Mutating a nanobody against a Pseudotabrizicola Hpt domain

The target is an Hpt domain-containing protein from Pseudotabrizicola.

Target sequence: MIDWQIANDLKQAIGPEVFEEVVTVFFQETDSTLNRLLGATTADAMKSELHFMKGSALNLGFSDLAQICQRLESRAEAGESDLPLAQVKTIYSASQDEFSRRRAEMIA

Starting nanobody, numbered sequentially rather than by an antibody scheme: QVQLVESGGGLVQAGGSLRLSCAASGSISSFLVTGWYRQAPGKQRELVAAIIRNGKIHYADSVKGRFTLSRDNAKNTVYLQMNSLKPEDTAVYYCNVADGGEYWGQGTQVTVSS

Folding the sequences together gives this model.
């Protein structure tokens, strides 16, 4: 679910202190984006939220989350608004669990 | 992928100032973290300053109080104001964004003479 090479490379580049703040901001913003996404009723609103979440996920190597966001964003761009948005929540929750279990193993 | 272009480097005497610019081809507000890095000859690239999307800014200890990072989201540009420059600040300066990519531009050379 997570490309750990991307996450480790980022941590090496910015250091552990800045990395922890980045992770905190990522989870706060993704929680908020997910809440807006699950409440969205138009394809344009869904597209916007999915695009933002995809970009953030790529920054930290949340590759499964980025992939589902990309697939649903493409459908929203084509005008679909009846999208299986609960799948985004499921993948995000599973990705959070994996990240939390393994982040203690990351090397600075 | 986002293109980043650094500019504003040059030759300056110790105690002088320079302002670096990093212009992005995409929306800079979409990146979780944007930073300035530098690499002196024979040394590893190091973080100089970073801004997180929520606006919090971090500086390396060696530049605190002398360098100021700022962000203009409307212009998709990040700036590094460098004051009280020292010879040890001599390096190629790069900007980069946290998109997991391997894109490092050509950088901009800063040379501080004593």
């Amino acid at each position: 679910m997570i490309d750990w090479q991307i996450a480790n490379d980022l941590k090496q580049a910015i250091g552990p202190e800045v990395f922890e703040e980045v992770v905190t901001v990522f989870f706060q913003e993704t929680d908020s984006t997910l809440n807006r996404l699950l409440g969205a009723t138009t394809a344009d609103a869904m597209k916007s939220e999915l695009h933002f979440m995809k970009g953030s996920a790529l920054n930290l190597g949340f590759s499964d989350l980025a992939q589902i966001c990309q697939r649903l964003e493409s459908r929203a761009e084509a005008g679909e608004s009846d999208l299986p948005l609960a799948q985004v929540k499921t993948i995000y929750s599973a990705s959070q669990d994996e990240f939390s279990r393994r982040r203690a193993e990351m090397i600075a | 992928q986002v293109q980043l272009v650094e500019s504003g480097g040059g030759l300056v005497q110790a105690g002088g100032s320079l302002r670096l610019s990093c212009a992005a081809s995409g929306s800079i507000s979409s990146f979780l973290v944007t930073g300035w890095y530098r690499q002196a000859p024979g040394k590893q690239r190091e973080l100089v300053a970073a801004i997180i999307r929520n606006g919090k800014i971090h500086y390396a200890d060696s530049v605190k109080g002398r360098f100021t990072l700022s962000r203009d989201n409307a212009k998709n540009t990040v700036y590094l104001q460098m004051n009280s420059l020292k010879p040890e600040d001599t390096a190629v300066y790069y900007c980069n964004v946290a998109d997991g990519g391997e894109y490092w531009g050509q950088g901009t050379q800063v040379t501080v003479s004593s």

All structures and binding changes here are computed predictions, and none comes from an experiment.

The first variant combines L32->M in CDR1, H58->L in CDR2 and G100->E in CDR3, and is predicted to bind better than the starting nanobody. M32 keeps the leucine's contacts with target V22, F26 and N59 and reaches S56, though its backbone hydrogen bond to N59 is lost. Binder residue 58 trades target V18 for E21. Where G100 only grazed target I6, E100 lies against target L58 and makes a backbone hydrogen bond to N59. Framework Y37 also gains a hydrogen bond to the backbone of target I14. Closer engagement of CDR3 may help, but the three mutations cannot be judged separately. This becomes the template, the best design so far, on which further mutations are made.

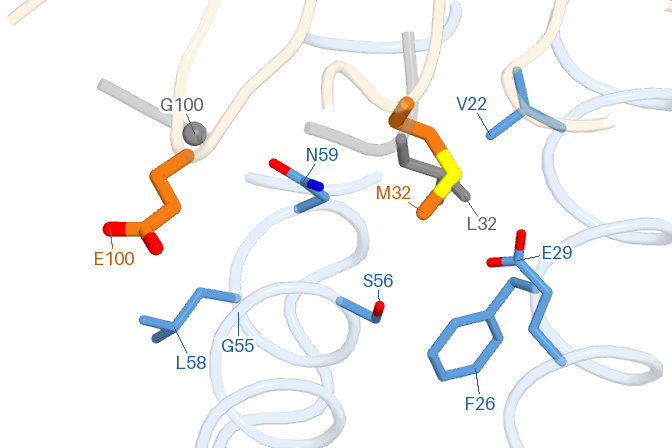
L32->M and G100->E near target V22, F26, L58 and N59, with old side chains in gray, new ones in orange and target residues in blue. Each close-up shows one of several predicted models, with close polar atoms joined by dashes; the discussion ignores those that don't recur across predictions.

L58->N, D99->Y and E100->G together are predicted to weaken binding greatly. Binder N58 touches target V18 instead of E21, and Y99 stays as peripheral as the aspartate was. Returning to glycine at 100 gives up the contact with target L58 and the hydrogen bond to N59, while binder E102 loses its hold on target L10. A loosened CDR3 is a plausible cause, and the template stays.

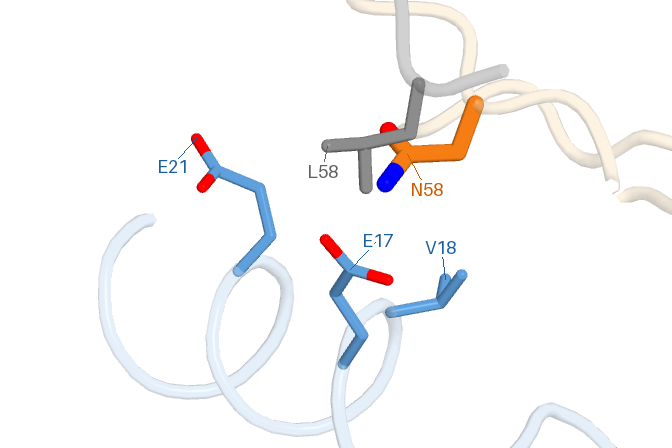
L58->N on the binder, beside target E17, V18 and E21.

With G101->R alone in CDR3, the nanobody is predicted to bind much worse. The glycine just brushed target N59, and the arginine finds no stable partner. Elsewhere, binder M32 loses target F26 and S56, and binder V33 shifts from V22 to V18. The loop may need glycine's small size or backbone freedom here, so that a side chain disturbs the fit even without touching the target. The mutation is dropped.

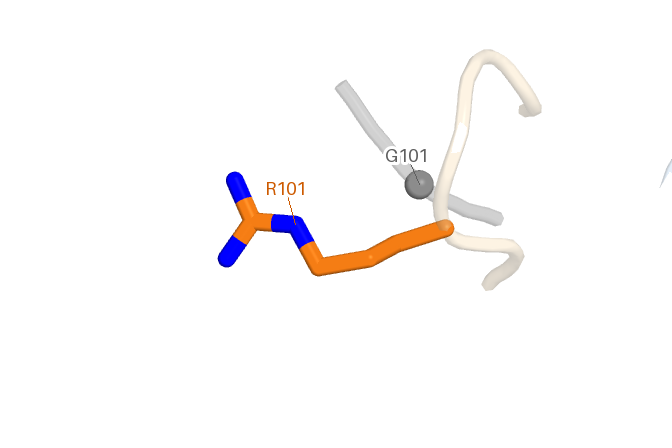
G101->R, with no target residue near enough to be drawn.

A variant carrying I52->W, R53->S and E102->L is predicted to bind far worse than the template. In CDR2, W52 keeps target E21 and V25 and adds V22. R53, however, formed a salt bridge with target E29, lay against F52 and hydrogen-bonded to S56, and the short serine manages only a hydrogen bond to E29. L102 still touches target L10 but loses A13 and the hydrogen bond to the L10 backbone. Losing the arginine is a likely cost, though it is not isolated here. None of the three is kept.

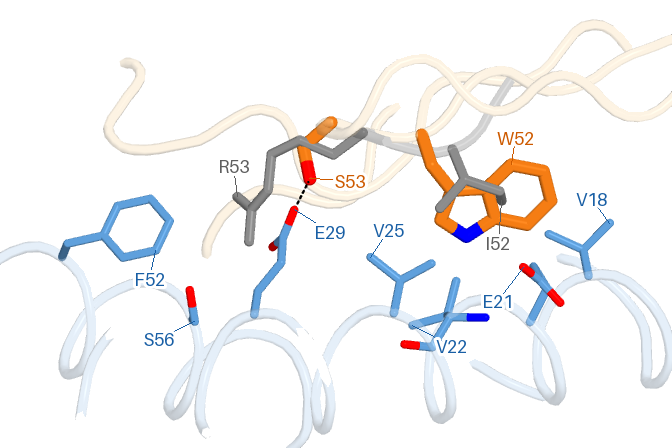
I52->W and R53->S among target E21, V22, V25, E29, F52 and S56.

A98->Y, in CDR3, is predicted to weaken binding. The tyrosine makes real contact with target L10 and N59, which the alanine scarcely reached. In exchange, binder M32 loses target F26, and binder E102 loses both its packing and its hydrogen bond with L10. The rigid ring seems to fill this space at its neighbors' expense, so the template keeps alanine.

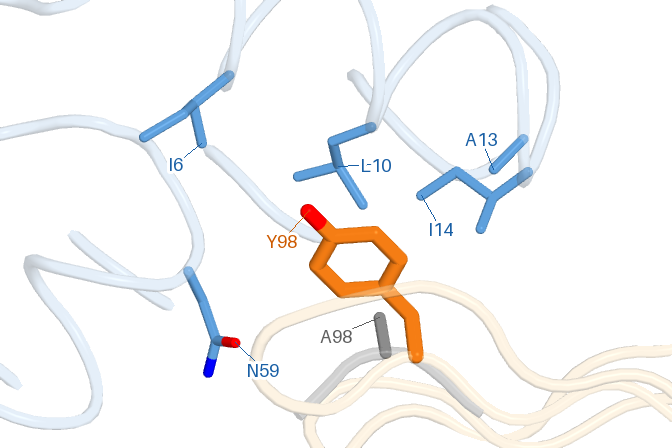
A98->Y beside target I6, L10, A13, I14 and N59.

Combining A50->Y, I52->N and A98->E is predicted to weaken binding severely. In the template, binder A50 rests on target V18, I52 on E21 and V25, and A98 lies near L10. The variant cannot be placed reliably on the target, so its contacts are unknown. Adding bulk, polarity and charge against a largely nonpolar surface could each be responsible. The variant is set aside.

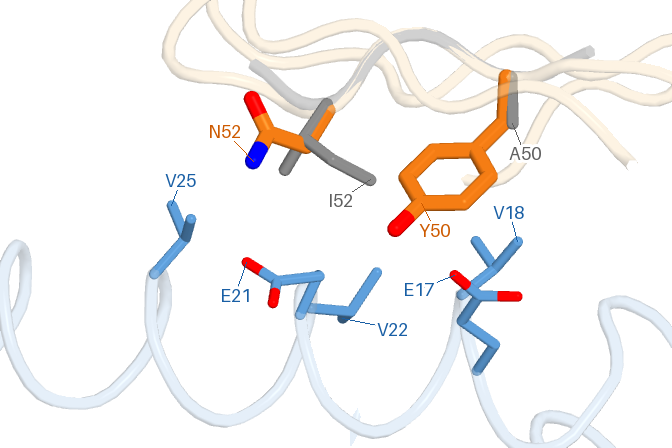
A50->Y and I52->N laid onto the template's pose, near target E17, V18, E21, V22 and V25.

E100->H is predicted to leave binding about the same. Histidine preserves the contact with target L58 and the backbone hydrogen bond to N59, and adds a hydrogen bond to the backbone of G55 without a clear benefit. This suggests that the main chain matters more here than the glutamate's charge. E100 remains in the template.

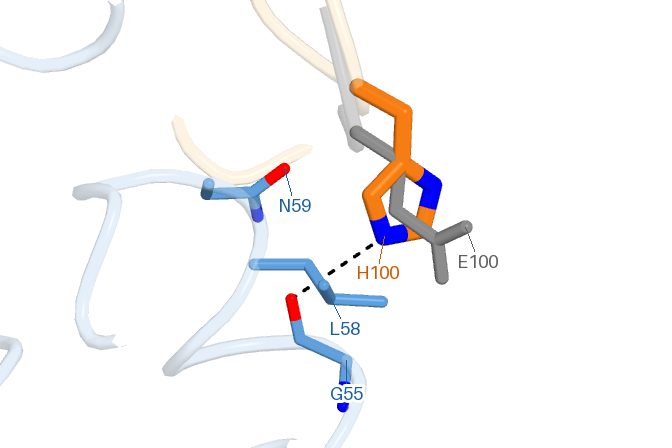
E100->H next to target G55, L58 and N59.

A98->L is predicted to strengthen binding. Leucine contacts target L10, V22 and N59, bridging two hydrophobic side chains across a space that alanine left mostly open. Its neighbors adjust: binder M32 gains target V25 while releasing S56 and N59, V33 moves from V22 to V18, and E100 settles against G55. Unlike tyrosine, leucine leaves M32 on F26 and E102 on L10, so it probably fills the gap without crowding it. This variant is the new template.

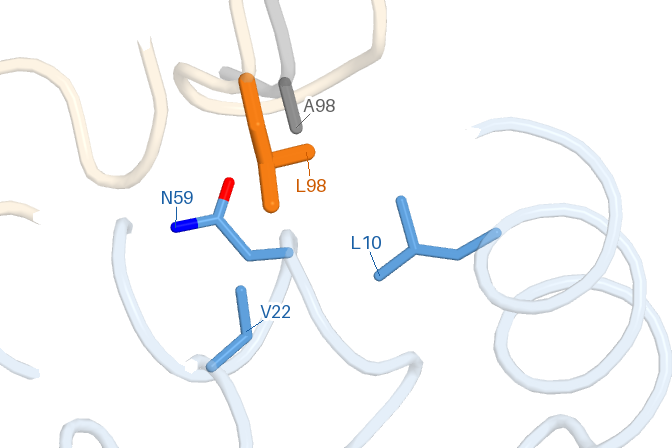
A98->L with target L10, V22 and N59.

The single mutation R53->L gives a nanobody predicted to bind much worse. Leucine touches target V25 and E29, but the salt bridge to E29, the contact with F52 and the hydrogen bond to S56 all disappear. A new backbone hydrogen bond from binder G101 to target N59 does not compensate. This site appears to need arginine's reach and its charged, hydrogen-bonding tip, and R53 is retained.

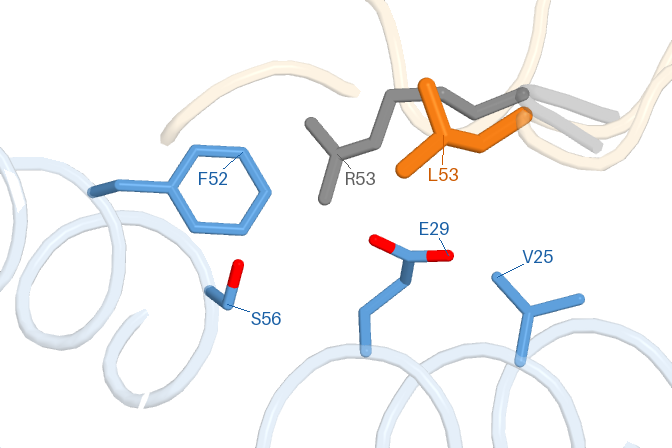
R53->L facing target V25, E29, F52 and S56.

R53->T, E100->P and E102->L are together predicted to weaken binding. Threonine only skims target V25 and E29, replacing none of the arginine's interactions. P100 stays against target G55 but loses the backbone hydrogen bond to N59, as might be expected of a residue with no amide hydrogen, while binder D99 and G101 each pick one up. Residue 102 moves from target L10 to I14. The missing arginine could account for the decline, leaving the CDR3 mutations hard to assess. The template is unchanged.

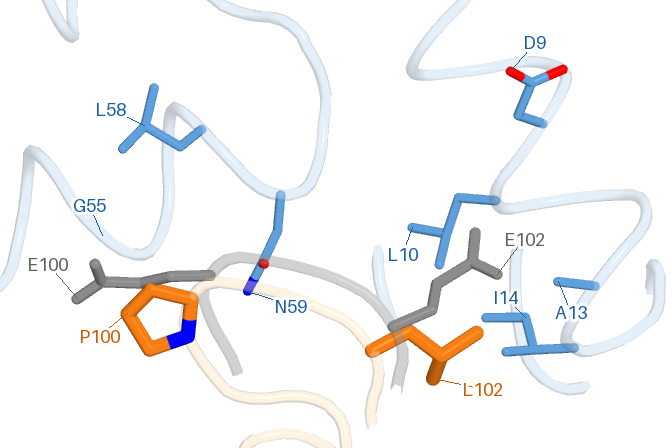
E100->P and E102->L near target L10, A13, I14, G55, L58 and N59.

The reversion M32->L is predicted to bind worse. Leucine still covers target V22 and V25 but misses F26. CDR2 also slips, with binder I52 losing target V25 and R53 losing its hydrogen bond to S56. Methionine's longer, more flexible chain apparently suits this hydrophobic patch in the current template, and it stays.

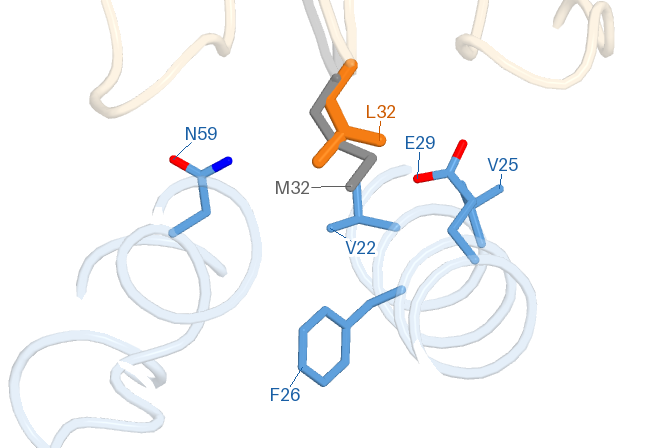
M32->L against target V22, V25, F26, E29 and N59.

The pair L98->M and G101->T is predicted to weaken binding. M98 touches the same target residues as leucine did, L10, V22 and N59, and T101 is as marginal to N59 as glycine was. The losses lie in CDR2, where binder I52 leaves target V25 and R53 leaves F52 and S56. Contacts at the mutated sites do not explain the result, although it fits a preference for glycine at 101. Neither mutation is carried forward.

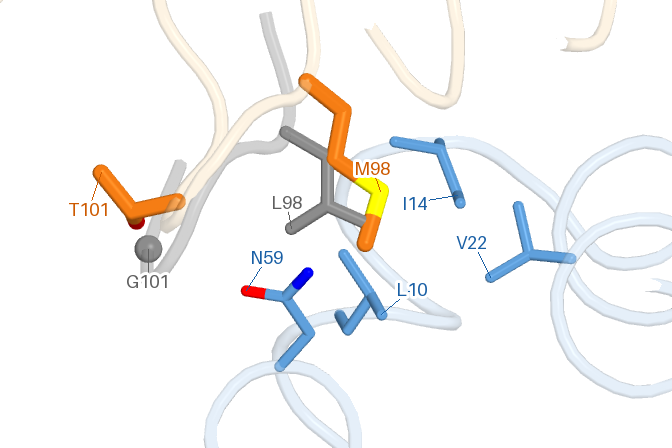
L98->M and G101->T near target L10, I14, V22 and N59.

With D99->H and E102->L, the nanobody is predicted to bind better. H99, like the aspartate, hardly meets target N59. L102 keeps the glutamate's contact with target L10 and adds I14, placing a nonpolar side chain against two others. Binder A50 gains target V18 and N54 gains a hydrogen bond to E21, while W104 leaves A13. The contacts point to L102, whose earlier appearances both coincided with the loss of R53, but removing negative charge at 99 may also help an acidic target accept the loop. Both mutations enter the template.

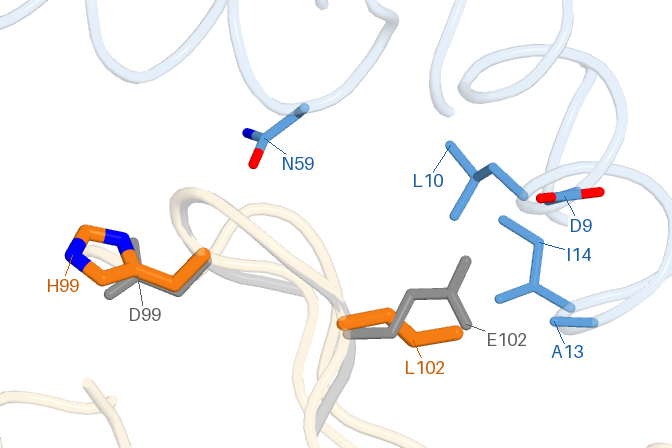
E102->L and D99->H beside target D9, L10, A13, I14 and N59.

L98->P is predicted to weaken binding sharply. Proline retains target L10 but cannot reach V22 or N59. Binder M32 shifts from target V25 to S56, and N54 loses its hydrogen bond to E21. The compact ring probably reopens the space that leucine filled and may also distort the base of CDR3. L98 is kept.

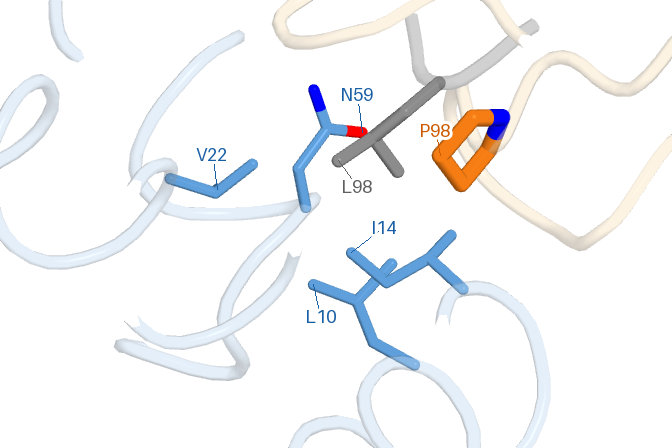
L98->P with target L10, I14, V22 and N59.

The triple mutant R53->V, E100->Y and G101->L is predicted to bind far worse. Valine gives up target E29, F52 and S56 for a glancing contact with V25, and binder A50, I52 and N54 each lose a target interaction too. Y100 preserves the glutamate's contact with G55 and backbone hydrogen bond to N59, while L101 remains at the fringe. Replacing R53 and replacing G101 were each unfavorable alone, so both are suspects. The template stands.

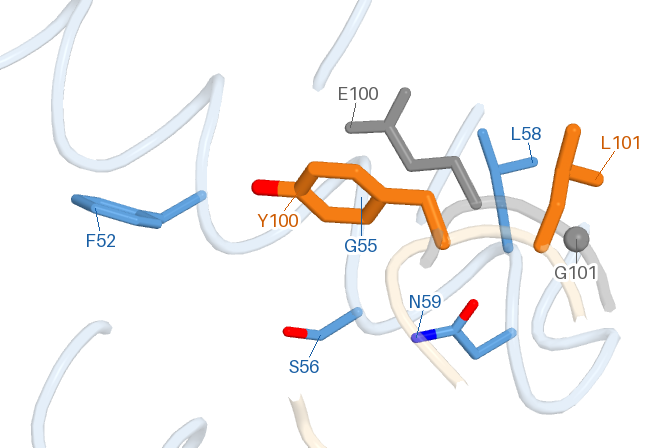
E100->Y and G101->L near target F52, G55, S56, L58 and N59.

A50->T with R53->E is predicted to weaken binding. T50 touches target V18 just as alanine did. E53 puts a negative charge near target E29 and makes only faint contact with it, V25 and F52, with no salt bridge or hydrogen bond to S56. Since neutral replacements also fared poorly, the loss of arginine's interactions is a more general explanation than charge repulsion. This variant is not adopted.

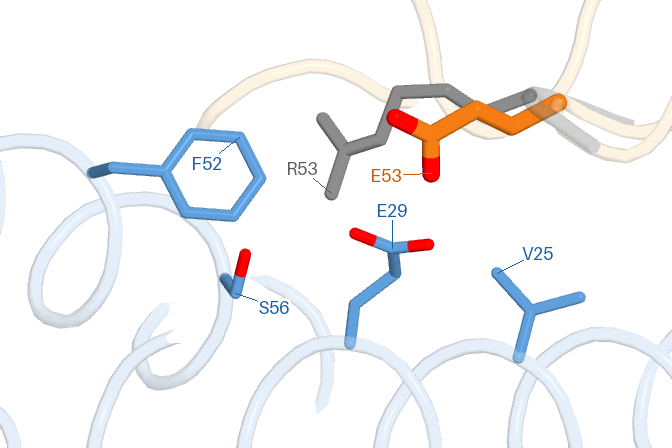
R53->E facing target V25, E29, F52 and S56.

L58->F with E100->N is predicted to bind about as well as the template. Binder F58 extends the leucine's contact with target V18 to E17 and E21, and N100 keeps the G55 contact and the backbone hydrogen bond to N59. Meanwhile binder A50 loses target V18 and L102 loses I14. Gains and losses may cancel, and the template is retained.

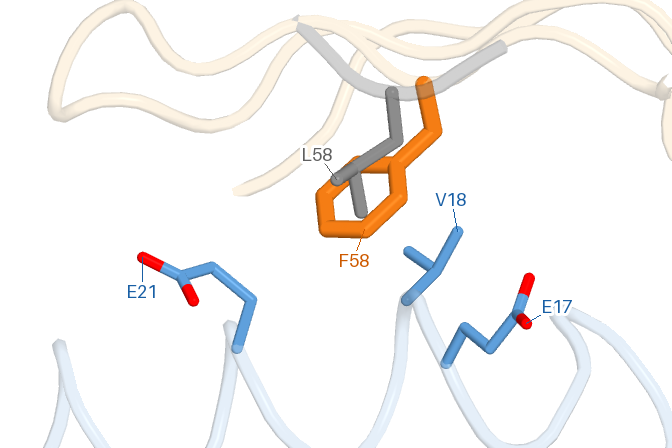
L58->F on the binder, beside target E17, V18 and E21.

The best design overall carries L32->M, H58->L, A98->L, D99->H, G100->E and E102->L. It is predicted to bind far better than the starting nanobody, with a confidently modelled interface.

Final sequence: QVQLVESGGGLVQAGGSLRLSCAASGSISSFMVTGWYRQAPGKQRELVAAIIRNGKILYADSVKGRFTLSRDNAKNTVYLQMNSLKPEDTAVYYCNVLHEGLYWGQGTQVTVSS

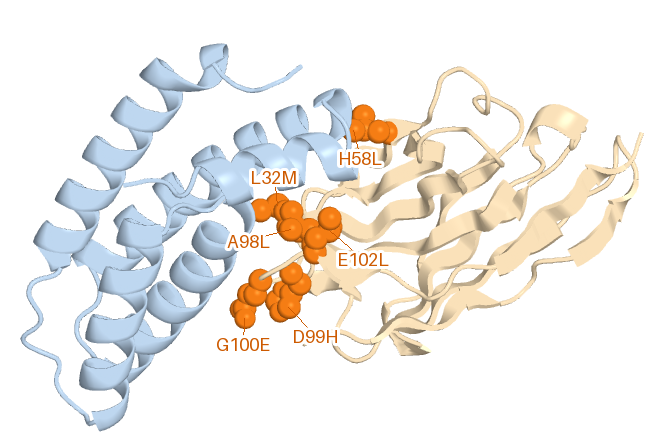
The final complex, with the target in pale blue, the nanobody in pale orange and the side chains that differ from the start as orange spheres.

The predictions favor a binder that covers this target's helical, hydrophobic face with moderately sized nonpolar side chains. Binder M32 lies on target V22, V25 and F26, L98 bridges L10 and V22, and L102 meets L10 and I14. Single mutations support M32 and L98, whereas L102 improved the prediction only in company with H99. Binder V33, L47, A50 and L58 surround target V18, and I52 covers E21 and V25.

Polar interactions complete the modelled interface. The clearest preference is for arginine at binder position 53, joining target E29, F52 and S56. Binder N54 and K56 engage target E21, and Y37 hydrogen-bonds to the backbone of I14. Position 100 makes a backbone hydrogen bond to target N59 and appears to accept glutamate, histidine or asparagine, while position 58 may tolerate phenylalanine as well as leucine.

The predictions argue against replacing R53 or G101, against tyrosine or proline at 98, and against combining bulk at 50 with polar or charged residues at 52 and 98. An added contact is not enough in itself, and the favored designs gain theirs while keeping R53 and the main hydrophobic contacts in place.